# Fitting a minibinder to the transcriptional activator Mta

A surface that mixes oily and charged side chains poses a double problem. A binder has to shield the nonpolar groups from water while leaving each charge either solvated or paired. The site considered here, on the HTH-type transcriptional activator Mta from Bacillota, is such a surface.

Target sequence: MGMKVKEVAELIGVSIQTLHHYDQIGLLTPQETTDSGYRLYSEENLEQLQQILFFKELDFSLKEIKEIINSPSFNRREALLLQKKMLIEKRNRVDKMIETIDR

Starting minibinder, 82 residues: SDEKKEIGRQIEAVSGRVPELEDKIAMNGDEELPEEKRELRLLRKLAKQLFRMLMLGDPGEDPDLTEEDEAEMQRFLARLMQ

Backbone model:
């Protein structure tokens, strides 16, 4: 089942305009567009969106991100595993900050 | 490959250091810790280079980096990998 653009925007924390722009430039193409014109985003689309935002935090331009994701050498699983590792480290830092308040 | 595994270890080392610097700077305000702010700036750029090397096989170019900046990035990396 796919998610509509407004649901994705609310879930991930990006604007609808950002999602339209990513579709327009071919950076994130929804899995389906209904006959009515609604974009439907798959789970794979959501994973890619999160990865796009991760690369943006590392100061990659949208052009660079598109090059990376579309490269034949790009290993999506390896990139996701590194992203997960960095997110876990960020979570642990937040947990330590919370523990300081609770002491 | 062994090269990709080493790049991954370098990314882990850099990504572990970045939050330490961010916390230090946040506790002391923007007008203090110029050396830590410089290190943070360079490590963020190094992380980008390492990710490009891992994903595309090349570090890319950054027109804002001088040869001195790049040399210092390598010195930071060498210390983190010890």
């Amino acid at each position: 089942m796919g998610m509509k653009v407004k649901e994705v925007a609310e879930l991930i924390g990006v604007s609808i305009q950002t999602l339209h722009h990513y579709d327009q430039i071919g950076l994130l193409t929804p899995q389906e567009t209904t006959d009515s014109g609604y974009r439907l985003y798959s789970e794979e689309n959501l994973e890619q969106l999160q990865q796009i935002l991760f690369f943006k935090e590392l100061d990659f331009s949208l052009k660079e991100i598109k090059e990376i994701i579309n490269s034949p050498s790009f290993n999506r699983r390896e990139a996701l595993l590194l992203q997960k590792k960095m997110l876990i480290e960020k979570r642990n830092r937040v947990d330590k900050m919370i523990e300081t308040i609770d002491r | 490959s062994d090269e990709k595994k080493e790049i991954g270890r370098q990314i882990e080392a850099v990504s572990g250091r970045v939050p330490e610097l961010e916390d230090k700077i946040a506790m002391n305000g923007d007008e203090e810790l110029p050396e830590e702010k410089r290190e943070l700036r360079l490590l963020r750029k190094l992380a980008k280079q390492l990710f490009r090397m891992l994903m595309l096989g090349d570090p890319g170019e950054d027109p804002d980096l001088t040869e001195e900046d790049e040399a210092e990035m390598q010195r930071f990396l060498a210390r983190l990998m010890q």

None of these binders has been made or assayed, so all structures and binding effects are predictions. Each round applies one or more mutations to the working design, meaning the best binder so far, and compares the variant with it.

## Round 1: Glu12Ile + Arg52Glu

Glu12, on the binder's first helix, rests against target Lys85 and forms a salt bridge with it. Arg52, on the second helix, lies against target Phe60. In terms of predicted binding, Glu12Ile + Arg52Glu makes the binder far inferior to the working design.

The variant has no reliably modelled position on the target. Removing a salt bridge and reversing a charge could each do harm, but their effects cannot be separated. Neither mutation is kept.

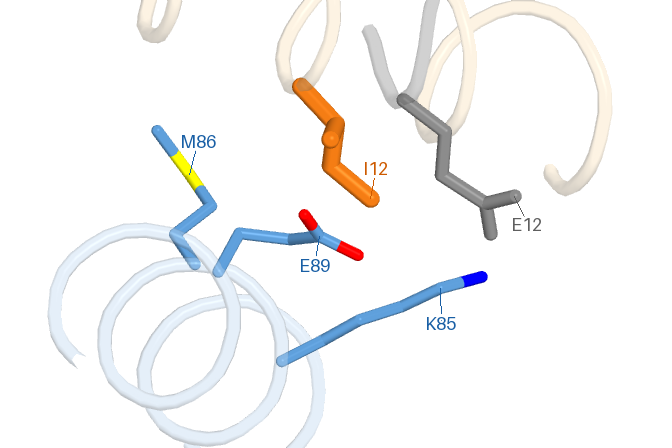
Glu12Ile, with the old side chain in gray, the new one in orange, and target Lys85, Met86 and Glu89 in blue. Only one of the repeated predictions is pictured each time, with dashes for its possible hydrogen bonds; a bond that most other predictions lack is treated as absent in the text.

## Round 2: Ile11Lys

The binder's Ile11 makes a nonpolar contact with target Leu82. Here is the call for Ile11Lys: predicted binding is down.

No trustworthy complex emerges. A plausible reason is that lysine brings a charge, which is costly to take out of water, up against a leucine that cannot compensate for it. Ile11 stays.

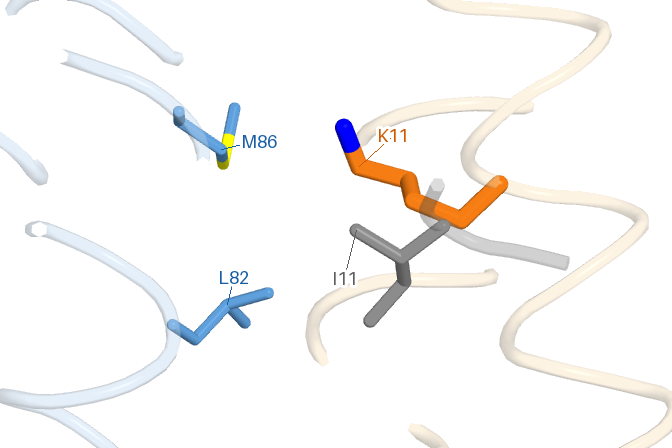
Ile11Lys beside target Leu82 and Met86.

## Round 3: Phe51Ile + Met55Arg

Binder Phe51 nestles among target Phe54, Leu58, Phe60, Leu82 and Met86. Binder Met55 touches target Ile68, Phe74 and Ala79 and makes a backbone hydrogen bond to Ser73. For Phe51Ile + Met55Arg, the computed binding outlook is strongly negative.

The binder's placement becomes uncertain. Shrinking one hydrophobic side chain while giving another a charge probably disrupts the nonpolar center of the interface, though either change might dominate. Both are dropped.

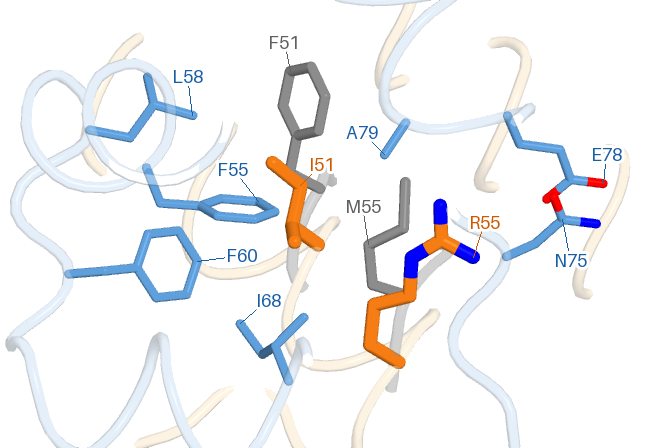
Phe51Ile + Met55Arg among target residues including Phe55, Leu58, Phe60, Ile68 and Ala79.

## Round 4: Ile11Leu

This mutation replaces binder Ile11, the neighbor of target Leu82, with its isomer. For Ile11Leu, the predicted binding verdict is neutral.

Leucine still reaches Leu82, while binder Phe51 loses touch with target Met86 and binder Met55 with target Ile68. Set beside the lysine result, this suggests that nonpolar character matters more here than exact branching. A tie leaves the working design unchanged.

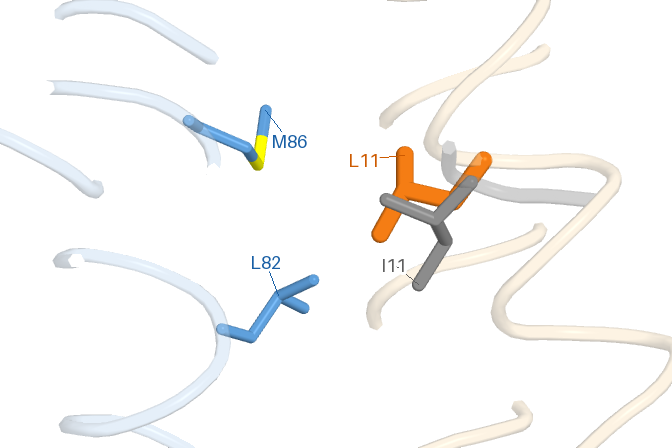
Ile11Leu next to target Leu82 and Met86.

## Round 5: Glu12Ala + Phe51Tyr

Binder Glu12 pairs with target Lys85, and binder Phe51 occupies the hydrophobic cluster around target Leu58 and Phe60. Glu12Ala + Phe51Tyr is expected to make the binder inferior to the working design.

No dependable bound structure is available to explain why. Tyrosine may push a hydroxyl into a space with no hydrogen-bonding partner, and alanine cannot form the salt bridge. Either could account for the decline, and the pair is set aside.

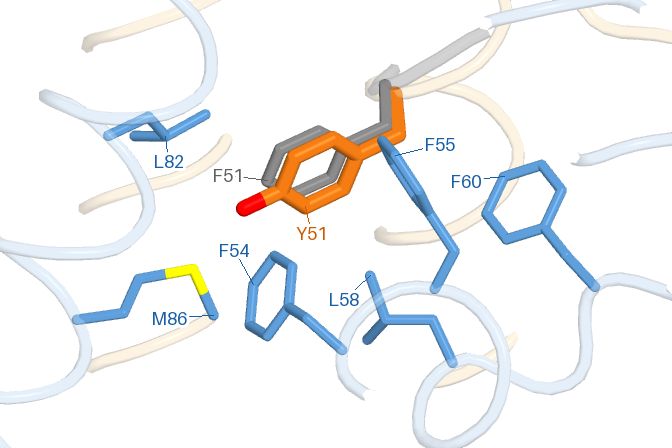
Phe51Tyr amid target Phe54, Phe55, Leu58, Phe60, Leu82 and Met86.

## Round 6: Pro19Asp + Met55Tyr

Pro19, in the binder's first helix, leans on target Arg93, while binder Met55 meets target Ile68, Phe74, Ala79 and Ser73. The call for Pro19Asp + Met55Tyr is that predicted binding is sharply up.

Asp19 lies against target Lys90 and Arg93. Tyr55 contacts target Phe55, Ile68 and Phe74, and its backbone hydrogen bond goes to Ser71. Elsewhere, binder Glu12 gains target Leu82 as binder Phe51 loses it, and binder Leu56 gains target Glu67.

An aromatic ring may fill this patch better than methionine, while aspartate suits its basic neighbors and removes a proline that could strain the helix. Neither can be credited alone. Both enter the working design.

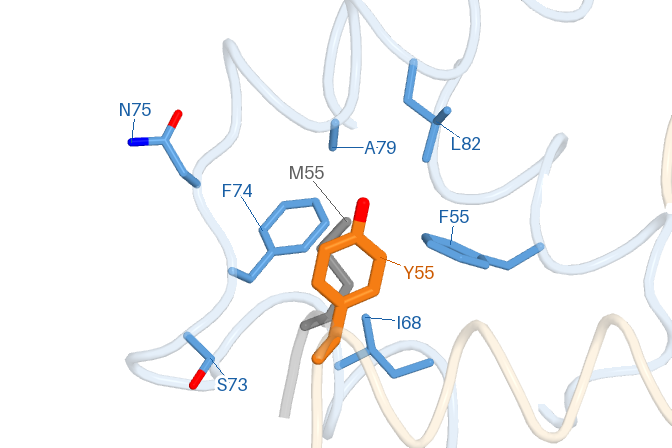
Met55Tyr with target residues including Phe55, Ile68, Ser73, Phe74 and Ala79.

## Round 7: Glu20Asp + Asp23Tyr

In the updated working design, Glu20 only grazes target Arg93, and Asp23 has marginal contact with target Arg93 and Met97. The modelled binding outlook for Glu20Asp + Asp23Tyr is neutral.

Asp20 forms a salt bridge with Arg93, Tyr23 settles against Met97, and binder Asp19 pairs with target Lys90. These additions bring no evident benefit, perhaps because water competes well at the edge of an interface. The mutations are not adopted.

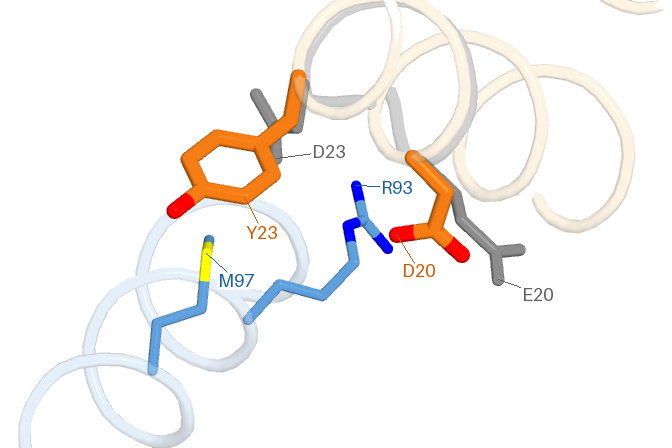
Glu20Asp + Asp23Tyr opposite target Arg93 and Met97.

## Round 8: Glu20Tyr

Binder Glu20, just within reach of target Arg93, now changes by itself. For Glu20Tyr, the computed verdict on binding is neutral.

The ring likewise only brushes Arg93, and binder Phe51 regains target Leu82. Position 20 seems too peripheral for the choice among these side chains to matter much, so glutamate remains.

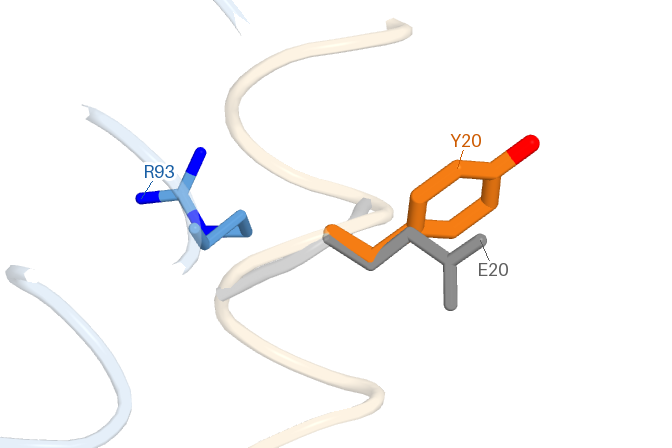
Glu20Tyr near target Arg93.

## Round 9: Glu12Asp

Binder Glu12 lies along target Leu82 and Lys85, forming a salt bridge with the lysine. In terms of predicted binding, Glu12Asp leaves the binder on par with the working design.

The shorter aspartate keeps the salt bridge, gives up the packing and sits near the like charge of target Glu89. Binder Phe51 trades target Phe55 for Leu82. These shifts appear to be small or to offset one another, and Glu12 is retained.

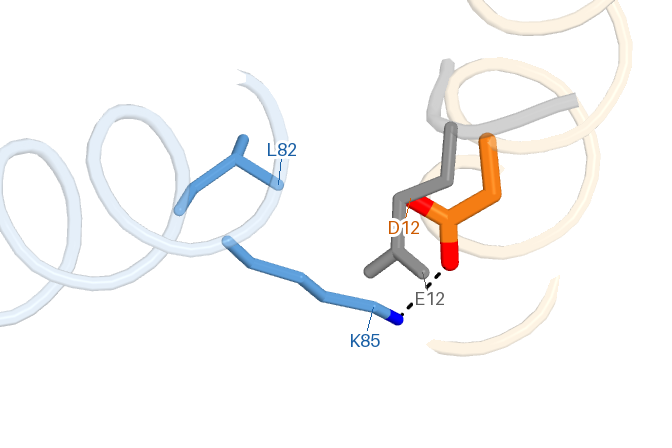
Glu12Asp alongside target Leu82 and Lys85.

## Round 10: Arg38Glu

Arg38 sits on the binder's second helix and has no lasting contact with the target. Here is the call for Arg38Glu: expected binding is flat.

Glutamate finds no steady partner either. Even a charge reversal seems to be tolerated when it lies outside the interface. The working design keeps Arg38.

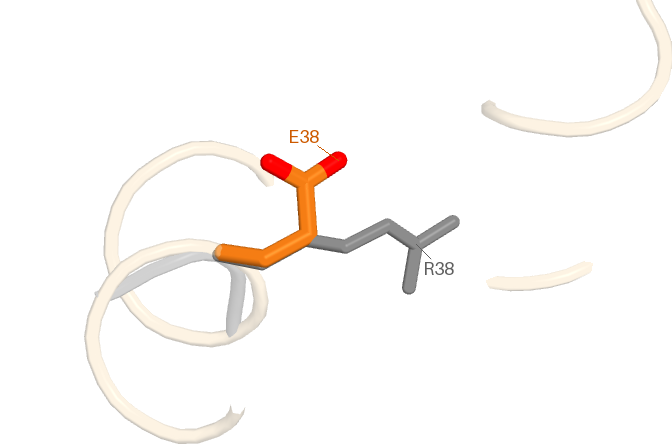
Arg38Glu, with no target residue near enough to be drawn.

## Round 11: Ser15Met + Phe51Pro

Binder Ser15 touches target Met86, and binder Phe51 is surrounded by target Phe54, Phe55, Leu58, Phe60 and Met86. The predicted binding outlook for Ser15Met + Phe51Pro is negative.

Met15 reaches Leu58 as well as Met86, but Pro51 holds on to Phe60 alone, and binder Asp19 slips off target Lys90. Losing the ring, together with proline's tendency to distort helices, probably outweighs anything methionine adds. Both are discarded, with the separate effect of Ser15Met unknown.

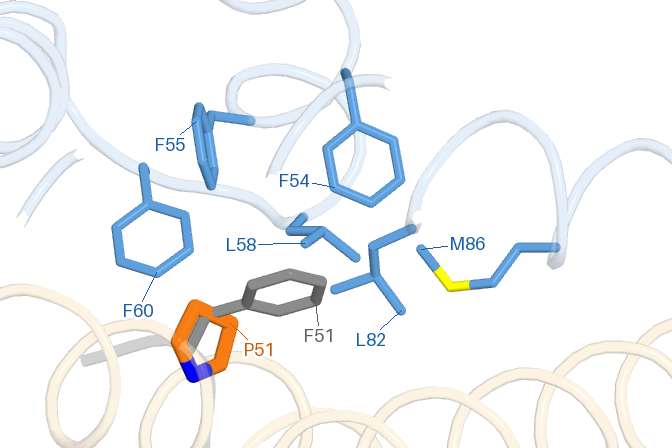
Phe51Pro facing target Phe54, Phe55, Leu58, Phe60, Leu82 and Met86.

## Round 12: Tyr55Glu

The binder's Tyr55 presses against target Phe55, Ile68 and Phe74, with a backbone hydrogen bond to Ser71. For Tyr55Glu, the modelled binding verdict is unfavorable.

Glutamate still touches Ile68 and Phe74 but loses target Phe55 and the hydrogen bond, although binder Phe51 picks up target Leu82. A carboxylate is presumably a poor substitute for a broad ring in such oily surroundings. Tyr55 stays.

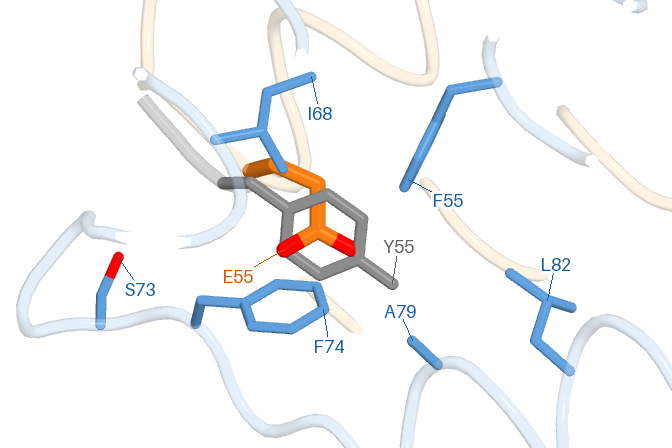
Tyr55Glu with target Phe55, Ile68, Ser73, Phe74, Ala79 and Leu82.

## Round 13: Lys48Met + Arg52His

Binder Lys48 and Arg52 both rest on target Phe60 and form salt bridges with target Glu64. Lys48 also donates a hydrogen bond to the backbone of target Asp59. Lys48Met + Arg52His is predicted to make the binder inferior to the working design.

Met48 lies against Asp59 and Phe60 without those polar bonds, and His52 makes no persistent contact. Binder Phe51 gains target Leu82. The loss of the polar network is the likely cause, though each mutation's share is unresolved. Neither is carried forward.

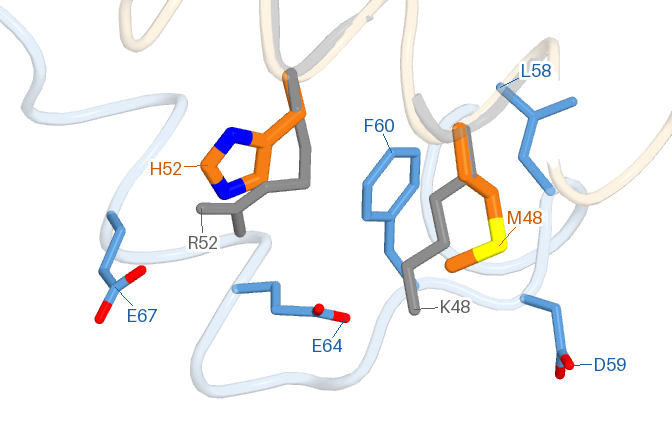
Lys48Met + Arg52His near target Leu58, Asp59, Phe60, Glu64 and Glu67.

## Round 14: Gly16Asp + Lys48Trp

Binder Gly16 scarcely meets target Arg93, whereas binder Lys48 engages target Asp59, Phe60 and Glu64. The call for Gly16Asp + Lys48Trp is that computed binding is steeply down.

The complex cannot be modelled with confidence. Tryptophan lacks lysine's charge and may be too bulky for the space, and aspartate could crowd a spot where glycine has no side chain at all. The pair is rejected.

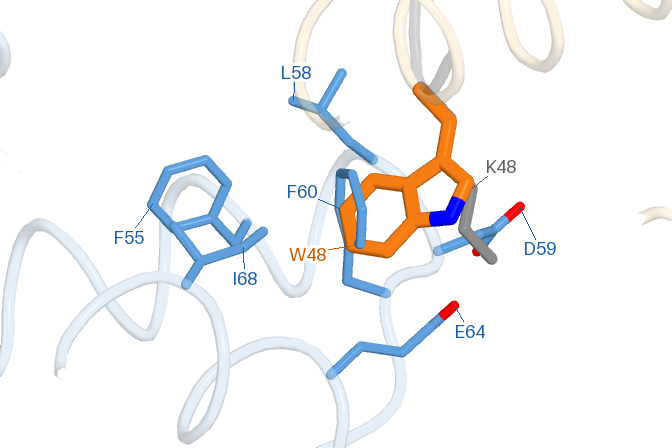
Lys48Trp, with the variant overlaid on the earlier design's pose, near target residues including Asp59, Phe60 and Glu64.

## Round 15: Glu12Met

Binder Glu12 contributes packing against target Leu82 and Lys85, along with its salt bridge to Lys85. For Glu12Met, the predicted binding outlook is positive.

Methionine forgoes the salt bridge but stretches across target Leu82, Lys85, Met86 and Glu89, and binder Phe51 recovers Leu82. Lysine and glutamate have hydrocarbon stems, so a long, flexible, nonpolar side chain can plausibly gain more by covering this surface than an acid gains by pairing charges. The earlier isoleucine and alanine are shorter, but each came with another mutation and offers no clean comparison. Met12 joins the working design.

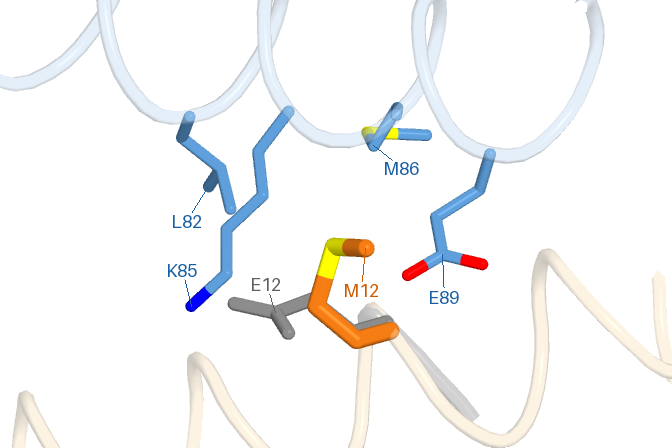
Glu12Met beside target Leu82, Lys85, Met86 and Glu89.

## Round 16: Tyr55Ile

Binder Tyr55 still contacts target Phe55, Ile68 and Phe74 and makes its backbone hydrogen bond to Ser71. For Tyr55Ile, the expected binding verdict is unfavorable.

Isoleucine touches the same nonpolar residues, with the hydrogen bond moving to target Ser73. Binder Lys4 loses its own bond to the Ser73 backbone and binder Arg52 its salt bridge to target Glu64, while binder Ile11 gains target Leu82. Hydrophobicity alone seems insufficient, as a smaller side chain may fill the space less fully and shift how the binder sits. Tyrosine is kept.

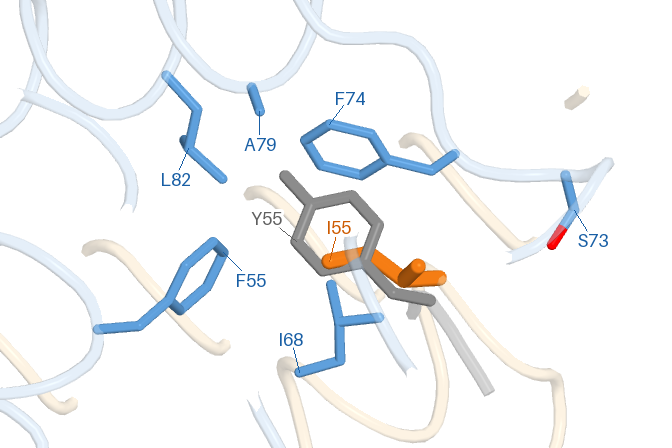
Tyr55Ile among target Phe55, Ile68, Ser73, Phe74, Ala79 and Leu82.

## Round 17: Lys48Phe

Binder Lys48, which lies on target Phe60 and bonds with Glu64 and the Asp59 backbone, is now mutated alone. In terms of modelled binding, Lys48Phe makes the binder far inferior to the working design.

Phenylalanine retains only Phe60. Binder Phe51 also loses target Phe55 and Leu82, and binder Tyr55 loses its bond to target Ser71. New contacts from binder Ile11 to target Leu82 and from Tyr55 to target Ala79 do not compensate. Lysine's slim shape and charged tip probably help seat the helix, a reading consistent with the methionine and tryptophan variants. Lys48 remains.

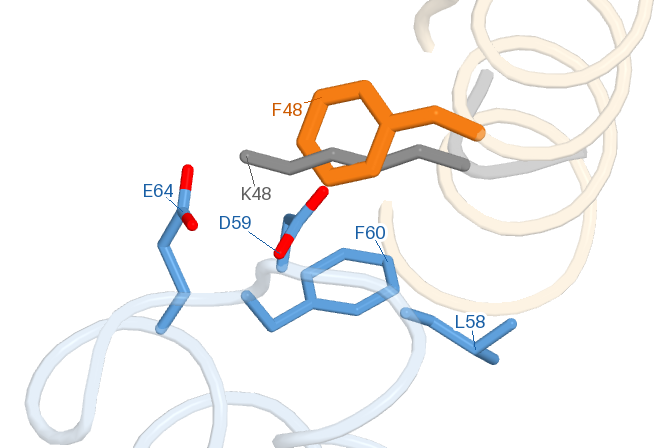
Lys48Phe next to target Leu58, Asp59, Phe60 and Glu64.

## Round 18: Met27Val + Leu56His

Binder Met27 only skims target Met97, and binder Leu56 sits against target Glu67 and Ile68. Here is the call for Met27Val + Leu56His: predicted binding is down by a wide margin.

Val27 has no stable contact, while His56 keeps leucine's neighbors. Binder Arg52 loses its salt bridge to target Glu64, though binder Lys48 adds packing with target Asp59 and binder Tyr55 a backbone hydrogen bond to target Ser73. These changes hardly explain so large a drop. Histidine may be too polar beside Ile68, or valine may weaken the first helix. Neither is adopted.

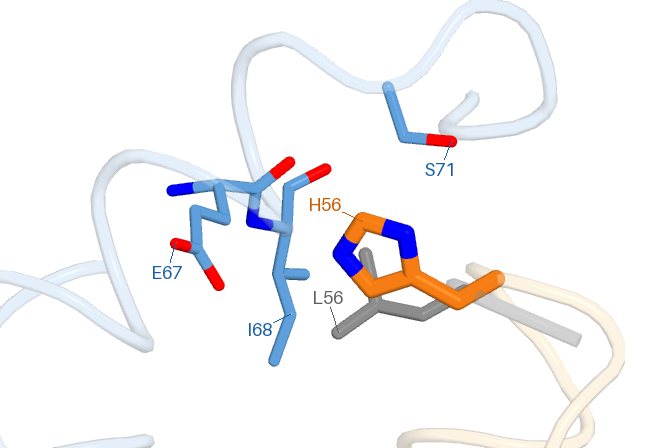
Leu56His alongside target Glu67, Ile68 and Ser71.

## Round 19: Tyr55Ser

This mutation keeps a hydroxyl at binder position 55 and removes the ring that meets target Phe55, Ile68 and Phe74. The computed binding outlook for Tyr55Ser is negative.

Serine packs only against Ile68 and makes a backbone hydrogen bond to target Ser73. Binder Ile11 and Ser15 gain target Leu82 and Met86, respectively. As with glutamate and isoleucine, the missing aromatic surface is the likely cost, and Tyr55 stays.

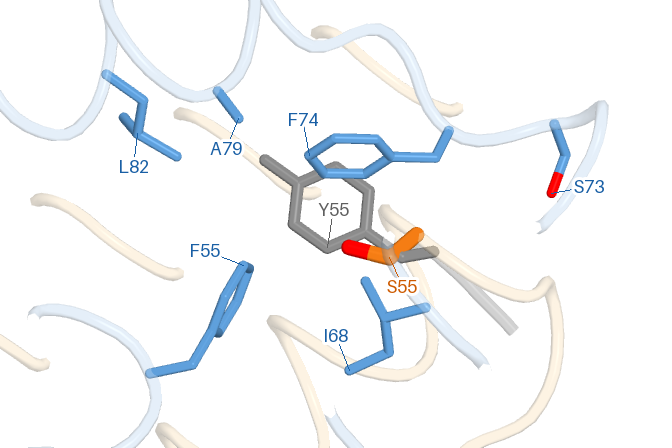
Tyr55Ser near target Phe55, Ile68, Ser73, Phe74, Ala79 and Leu82.

## The resulting design

The best design overall carries Glu12Met + Pro19Asp + Met55Tyr. It is predicted to bind far better than the starting minibinder, and its interface is modelled with confidence.

Final sequence: SDEKKEIGRQIMAVSGRVDELEDKIAMNGDEELPEEKRELRLLRKLAKQLFRMLYLGDPGEDPDLTEEDEAEMQRFLARLMQ

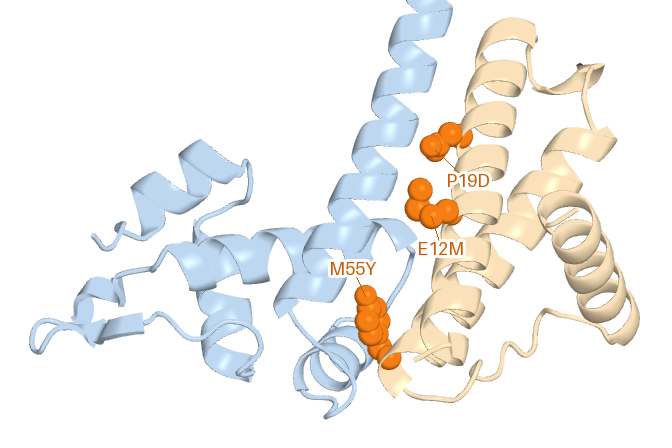
The whole final complex, with the target in pale blue, the binder in pale orange and the side chains that differ from the start as orange spheres.

## What this target wants from a binder

The predictions favor an aromatic core on the binder's second helix. Phe51 fills the cluster formed by target Phe54, Phe55, Leu58, Phe60, Leu82 and Met86. Binder Tyr55 covers target Phe55, Ile68 and Phe74, where it outperforms glutamate, isoleucine and serine, and binder Leu56 continues the packing over target Glu67 and Ile68. The evidence for Phe51 and Leu56 comes only from paired mutations.

Beside this core, the predictions favor long, positively charged side chains at binder positions 48 and 52, which lie over target Phe60 and pair with Glu64. The case is clearest for Lys48, which also bonds to the target's Asp59 backbone.

On the first helix, they favor isoleucine or leucine at position 11 and methionine at 12. Asp19 suits the target's Lys90, although its contribution is never separated from that of Tyr55. Binder positions 20, 23 and 38 appear indifferent to the changes tried.

The modelled results argue against putting charges on the nonpolar patches, shrinking the core rings or replacing one with proline, and exchanging Lys48 for an aromatic residue. They also give little reason to add salt bridges at the rim, where extra pairings leave predicted binding about the same.